Target, a DUF7848 domain-containing protein from Streptomycetaceae: MGLTRRYRHMNWTATPDLEPDAPPTLHLFQCNGENEQGILCGQQSAAGEDFEAARGWSFQHLQTNPDHRSYSHVLSRPWRMLPEIEPGPEPIVPLSDTAHG

Starting binder, a nanobody (VHH): EVQLVESGGGLVQPGGSLRLSCAASGFPIFMSAMSWVRQAPGKGLEWIGVIYVLGNTNYNPSLKSLVTISRDNSKNTLYLQMNSLRAEDTATYYCARNAASSDSYGTLGLDIWGQGTTVTVSS

The site spans target strand residues, including Leu26, Leu28, Gln30, Val74 and Ser76, a loop from Ile39 to Ala47, and the helical Trp57. Initially, binder Met31 in CDR1 and Val53 and Leu54 in CDR2 cover nonpolar strand residues, while binder Tyr52 in CDR2 and Ala100 in CDR3 rest against the loop. Nanobody numbering is sequential along the chain. All structures and effects on binding are computed rather than measured.

## Mutant 1

Swapping binder alanine 33 to aspartate and alanine 100 to serine is predicted to destabilize the complex. The Ala33 backbone originally hydrogen-bonds to target Gln44, and Ala100 lies against target Ala46. Added polarity may be costly here, but the mutant has no reliable pose to show which swap matters.

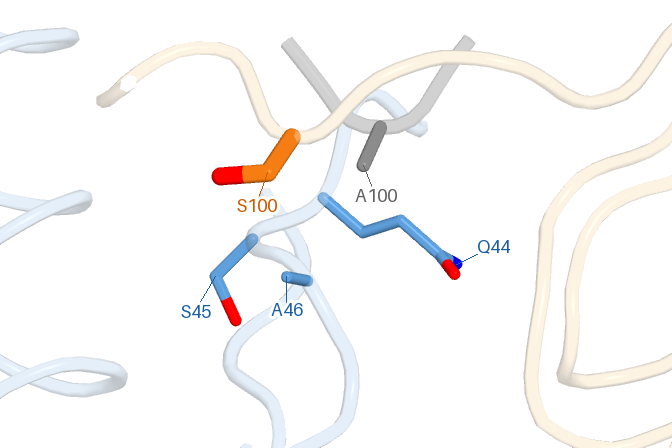
Alanine 100 to serine, with the old side chain gray, the new one orange, and target Gln44, Ser45 and Ala46 blue. Each close-up shows one of several predicted models, with close polar atoms joined by dashes; a bond that most other predictions lack is treated as absent in the text.

## Mutant 2

With serine 32 to glutamine in CDR1 and serine 102 to leucine in CDR3, the binder is probably inferior to the start by the score. Ser32 only grazes target Gln44, as Ser102 does target Gln43 and His61. Both replacements are bulkier, but their placement is uncertain and the cause remains open.

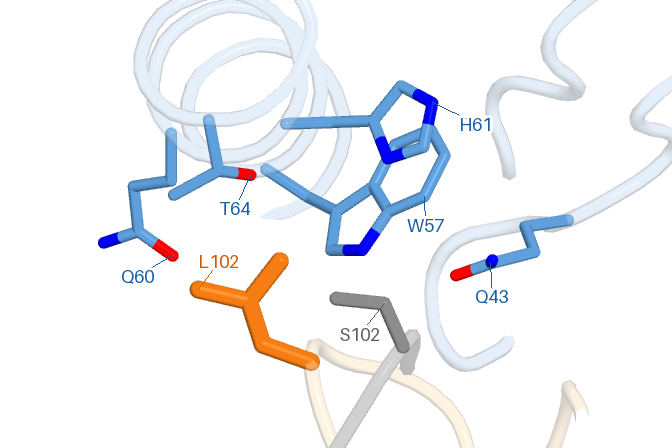
Serine 102 to leucine, with target Gln43, Trp57 and His61.

## Mutant 3

Proline 28 to isoleucine in CDR1, paired with asparagine 58 to valine in CDR2, scores below the start. The original residues make marginal contact, Pro28 with target Leu26 and Asn58 with target Ile39 and Leu40. Losing a backbone constraint or a polar amide could matter, although no dependable pose emerges.

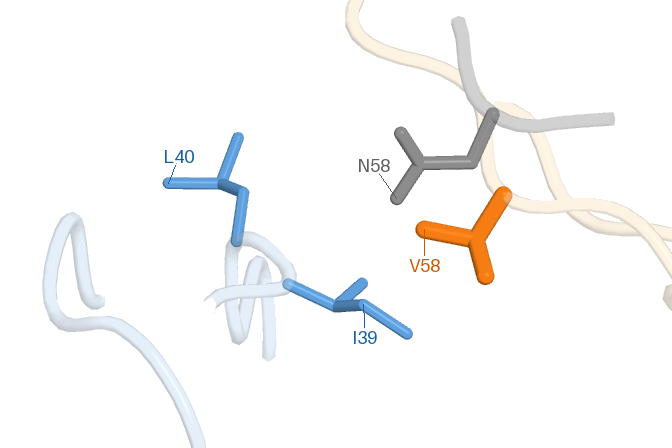
Asparagine 58 to valine, with target Ile39 and Leu40.

## Mutant 4

Serine 32 to asparagine scores level with the start, which remains the running best. Either binder residue merely brushes target Gln44, so the amide appears to add nothing.

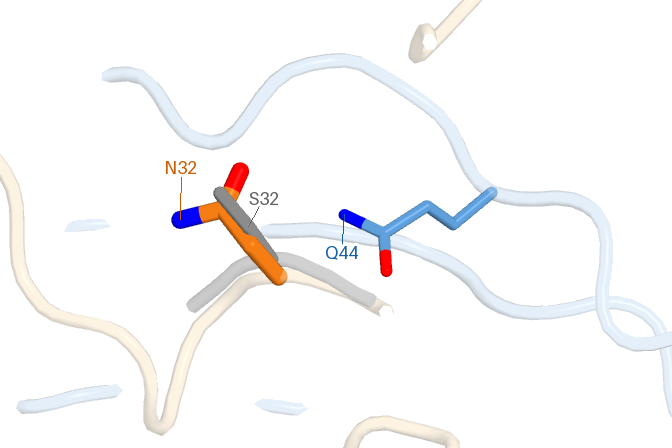
Serine 32 to asparagine, with target Gln44.

## Mutant 5

Combining serine 32 to asparagine with alanine 100 to proline leaves predicted binding essentially unchanged, and neither swap is kept. Binder Asn32 stays peripheral, and Pro100 preserves the contact with target Ala46. A compact nonpolar ring seems an adequate substitute for the methyl group.

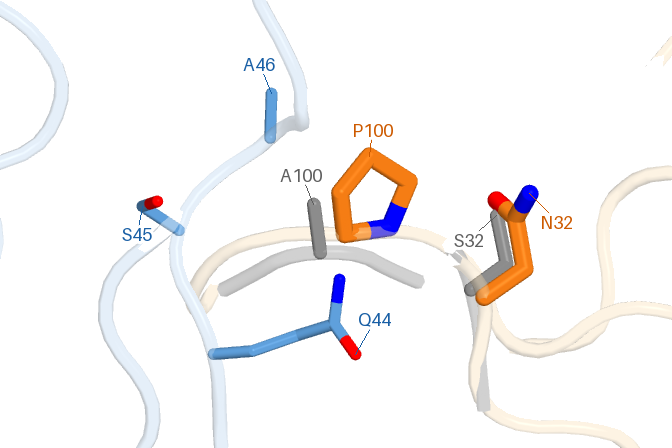
Alanine 100 to proline and serine 32 to asparagine, with target Gln44, Ser45 and Ala46.

## Mutant 6

Phenylalanine 30 to tryptophan in CDR1 is comparable to the start by the score and is not retained. Both rings lie against target Ser76. Binder Tyr52 gains packing against target Cys41 and a hydrogen bond to its backbone, while binder Met31 loses target Ser76, changes that may cancel.

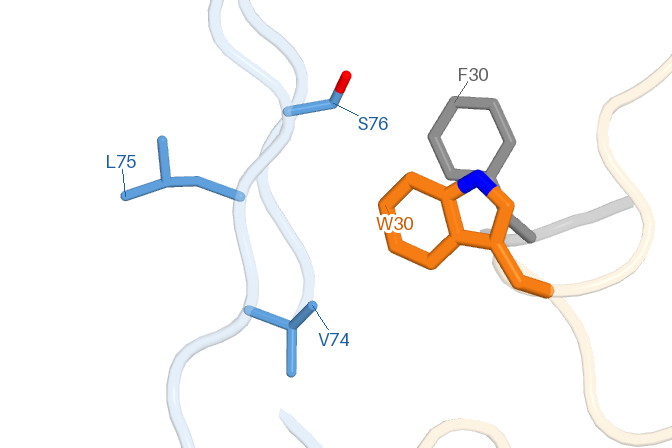
Phenylalanine 30 to tryptophan, with target Val74, Leu75 and Ser76.

## Mutant 7

Asparagine 56 to glutamine in CDR2 and tyrosine 105 to arginine in CDR3 are together predicted to stabilize the complex, giving a new running best. Longer by one methylene, Gln56 settles against target Leu40, which Asn56 scarcely reaches. Neither residue at binder position 105 makes a persistent contact. This suggests a role for glutamine, but the swaps are not tested separately.

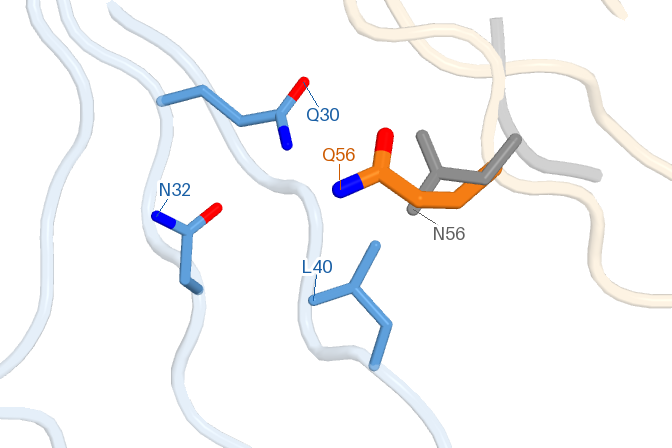
Asparagine 56 to glutamine, with target Gln30, Asn32 and Leu40.

## Mutant 8

A binder carrying methionine 31 to phenylalanine and tyrosine 52 to lysine is predicted to bind far worse than the running best. Met31 had nestled among target Leu26, Leu28, Ala47 and Leu75, and Tyr52 against target Leu40 and Gly42. The mutant cannot be placed confidently. A rigid ring may fit the first patch poorly, and a charged chain the second.

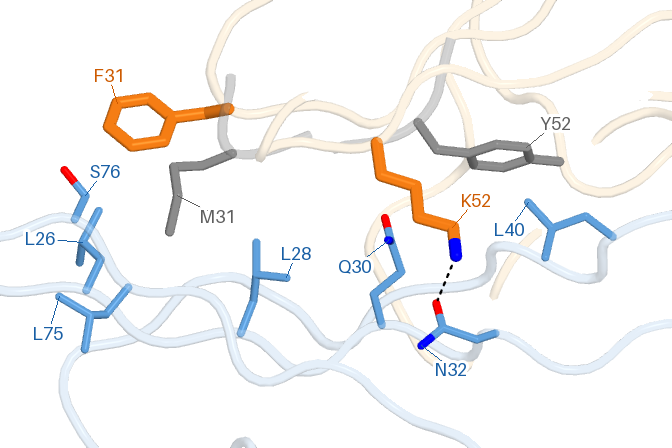
Methionine 31 to phenylalanine and tyrosine 52 to lysine, with target Leu26, Leu28, Leu40 and Leu75.

## Mutant 9

Tyrosine 52 to phenylalanine scores above the running best and is carried forward. The ring still covers target Leu40 and Gly42, and binder Ser101 gains contact with target Trp57. Only the hydroxyl is removed, suggesting that this part of the target loop prefers a wholly nonpolar ring.

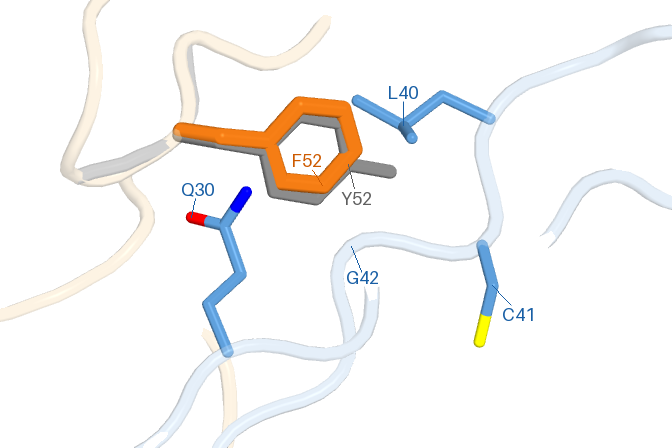
Tyrosine 52 to phenylalanine, with target Leu40, Cys41 and Gly42.

## Mutant 10

Swapping phenylalanine 52 to threonine and alanine 100 to glycine is predicted to destabilize the complex severely. Both swaps remove nonpolar surface, which previously met target Leu40 and Gly42 in the first case and target Ala46 in the second. Lost packing is a plausible cause, though there is no reliable pose and neither swap is isolated.

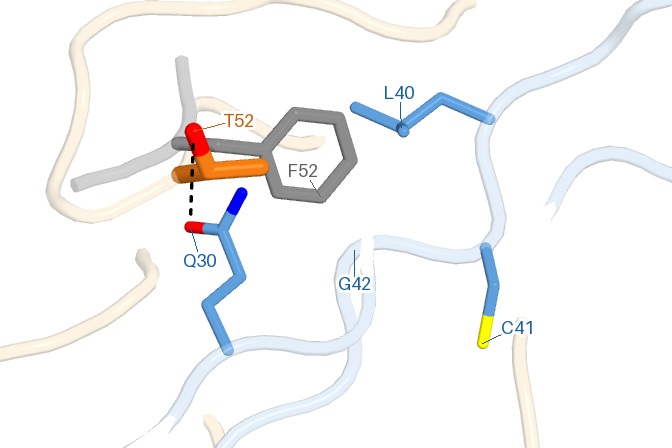
Phenylalanine 52 to threonine, with target Leu40, Cys41 and Gly42.

## Mutant 11

Serine 104 to threonine in CDR3 scores about the same as the running best, which stands. Neither side chain engages the target consistently, so the extra methyl group has no evident partner in this mutant.

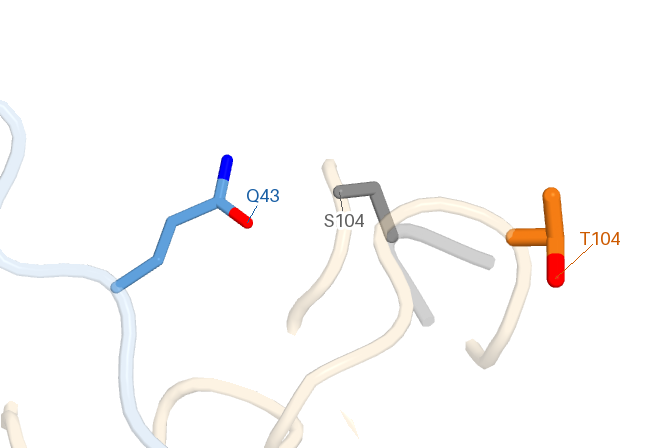
Serine 104 to threonine, with target Gln43.

## Mutant 12

With phenylalanine 52 to leucine and valine 53 to phenylalanine, the binder is far inferior by the score. In the running best, Val53 fits against target Leu28 and Val74, and its backbone bonds to target Gln30. A ring may crowd that space, while leucine lacks the flat face that covers target Leu40 and Gly42. The mutant's pose is too uncertain to check either idea.

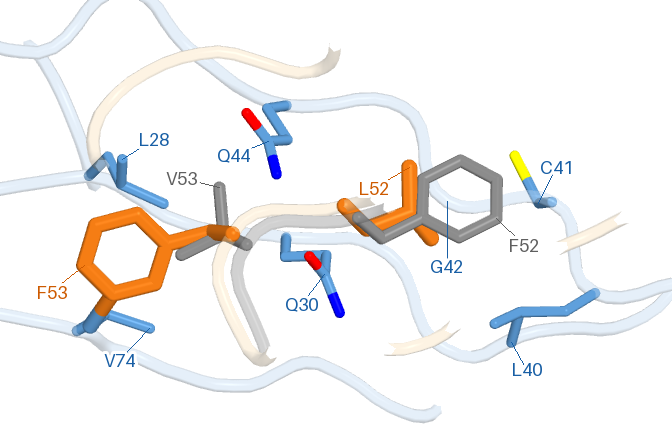
Valine 53 to phenylalanine and phenylalanine 52 to leucine, with target Leu28, Leu40, Gly42 and Val74.

## Mutant 13

Serine 101 to glycine with serine 104 to threonine yields a mutant predicted to bind better, and it becomes the running best. Binder Gly101 keeps the backbone-to-backbone hydrogen bond with target Gln44 but gives up target Trp57. Binder Thr104 now bonds to the backbone of target Cys41 and lies against Gly42 and Gln43 beside it, while binder Ala100 gains target Ser45. Since threonine alone is neutral in mutant 11, glycine's flexibility may be what lets CDR3 bring it into contact.

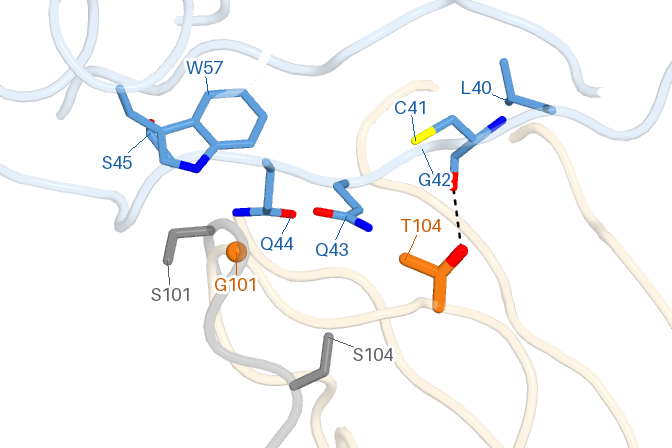
Serine 101 to glycine and serine 104 to threonine, with target Cys41, Gly42, Gln43, Gln44 and Trp57.

## Mutant 14

Valine 53 to proline plus threonine 104 to asparagine scores far below the running best. Binder Pro53 keeps target Leu28 but trades target Val74 for Gln44. Binder Asn104 replaces threonine's contacts with a bond to the backbone of target Gly42. CDR1 gains packing, yet its Met31 loses a backbone bond to target Gln44. Proline's constrained backbone, which lacks an amide hydrogen, and the looser CDR3 fit could both contribute.

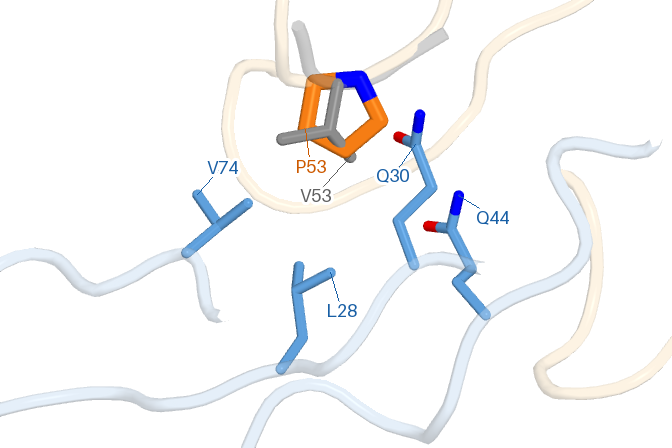
Valine 53 to proline, with target Leu28, Gln30, Gln44 and Val74.

## Mutant 15

Together, glycine 101 to isoleucine and arginine 105 to leucine are predicted to destabilize the complex greatly. The binder backbone at 101 bonds to target Trp57 instead of pairing with target Gln44, and Leu105 lacks the contact that arginine now makes with target Ile39. Binder Thr104 also loses target Cys41 and Gln43. The branched isoleucine may push CDR3 out of position, although either swap could be responsible.

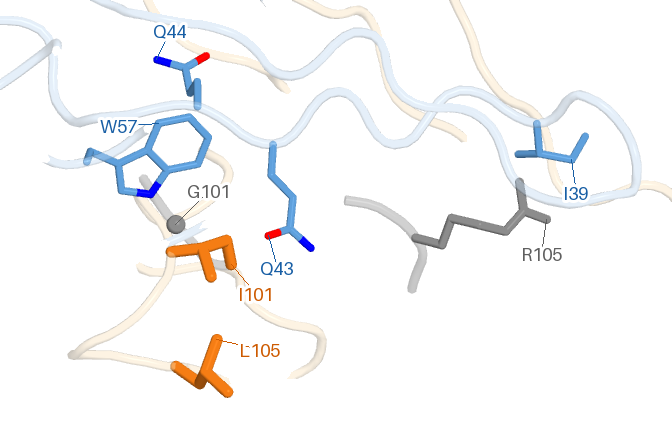
Glycine 101 to isoleucine and arginine 105 to leucine, with target Ile39, Gln43, Gln44 and Trp57.

## Mutant 16

Serine 102 to aspartate and threonine 104 to glutamate leave predicted binding about the same and are not kept. Binder Asp102 gains a hydrogen bond to target His61, and binder Leu54 reaches target Gln30. Against this, binder Glu104 has no stable contact and Ala100 loses target Ser45. The gains and losses appear to balance.

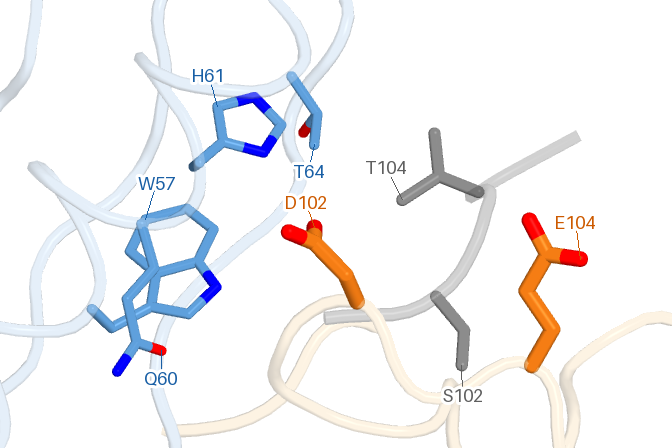
Serine 102 to aspartate and threonine 104 to glutamate, with the old binder overlaid on the new pose and target Trp57, Gln60, His61 and Thr64.

## Mutant 17

Pairing serine 32 to leucine with threonine 104 to asparagine gives a binder predicted to bind worse. Leu32 still only skims target Gln44. Asn104 again bonds to the target backbone at Gly42 instead of Cys41, without threonine's packing, and binder Ala100 loses target Ser45. The contacts point toward position 104, but leucine's share is unknown.

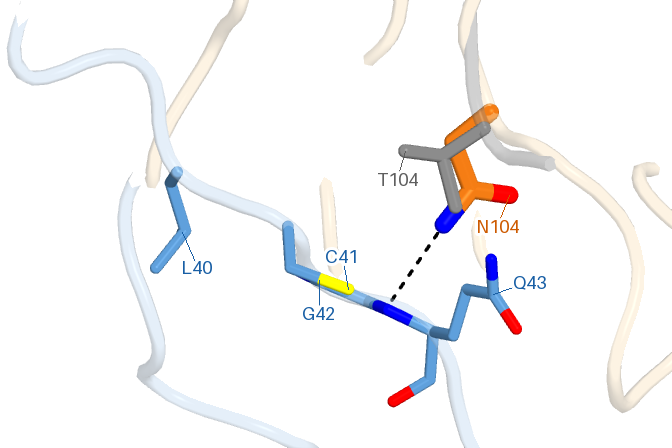
Threonine 104 to asparagine, with target Cys41, Gly42 and Gln43.

## Mutant 18

Valine 53 to serine, with leucine 108 to aspartate in CDR3, is superior by the score and becomes the running best. Binder Ser53 keeps target Leu28, releases target Val74, and hydrogen-bonds to target Gln44 through both backbone and hydroxyl. Binder Leu54 gains packing and a backbone bond with target Gln30, and binder Met31 reaches target His27. In exchange, binder Met31 and Ala33 lose their bonds to Gln44, and Ala100 loses target Ser45. A small polar residue plausibly suits the nearby glutamine, though Asp108, which like leucine makes no lasting contact, may act indirectly.

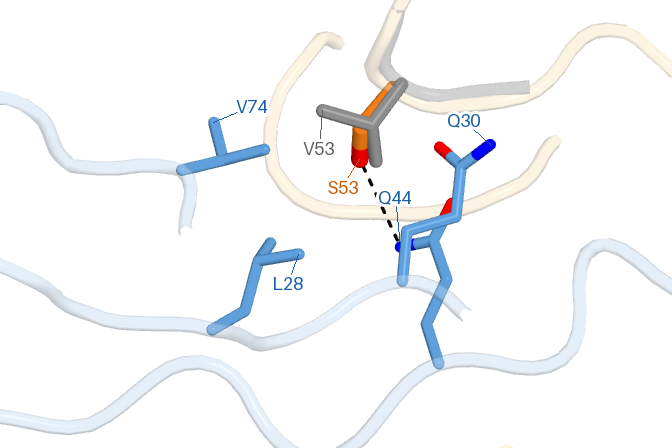
Valine 53 to serine, with target Leu28, Gln30, Gln44 and Val74.

## Mutant 19

Asparagine 58 to alanine with aspartate 103 to asparagine in CDR3 scores below the running best. Alanine cannot make the hydrogen bond that binder Asn58 now forms with the backbone of target Leu40, while binder residue 103 remains marginal to target Gln43. The lost bond may outweigh new contacts from binder Leu54 to target Ser72 and from binder Arg105 to the target backbone at Leu40 and Cys41, though the removed charge could also matter.

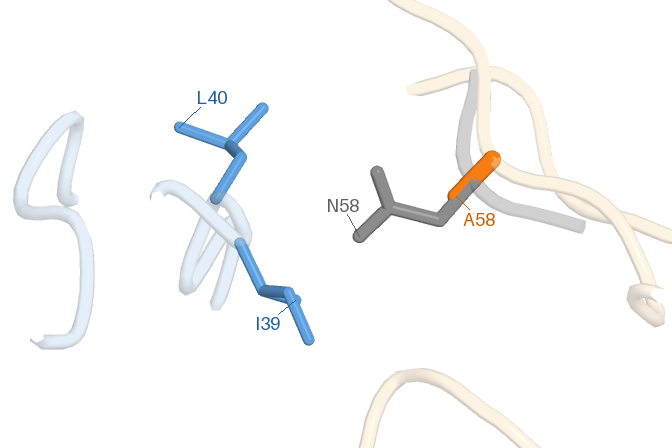
Asparagine 58 to alanine, with target Ile39 and Leu40.

## Final design and target preferences

Mutant 18 is the overall best: EVQLVESGGGLVQPGGSLRLSCAASGFPIFMSAMSWVRQAPGKGLEWIGVIFSLGQTNYNPSLKSLVTISRDNSKNTLYLQMNSLRAEDTATYYCARNAAGSDTRGTDGLDIWGQGTTVTVSS

It scores far above the start and has a confidently predicted interface. It carries tyrosine 52 to phenylalanine, valine 53 to serine, asparagine 56 to glutamine, serine 101 to glycine, serine 104 to threonine, tyrosine 105 to arginine and leucine 108 to aspartate.

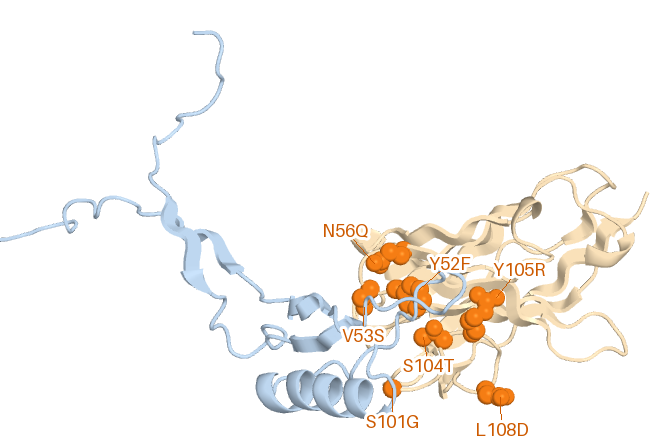
The final complex, with the target pale blue, the binder pale orange, and side chains that differ from the start as orange spheres.

The predictions favor nonpolar cover for the target strands, supplied by binder Pro28, Phe30, Leu54 and especially Met31, which spans target Leu26, His27, Leu28, Ala47 and Ser76. Over target Leu40 and Gly42 they favor an aromatic ring at binder position 52, with phenylalanine ahead of tyrosine. Against target Ala46, a compact alanine or proline at binder position 100 suffices.

Around this packing, the favored binder supplies hydrogen bonds: Ser53 to target Gln44, Gln56 and the Leu54 backbone to target Gln30, and Asn58, Gly101 and Thr104 to the target backbone at Leu40, Gln44 and Cys41, respectively.

The predictions disfavor binders with a nonaromatic residue at 52, phenylalanine at 31, proline or phenylalanine at 53, alanine or valine at 58, isoleucine at 101 or asparagine at 104. Each of these cautions comes from paired swaps and is therefore tentative for the individual residue.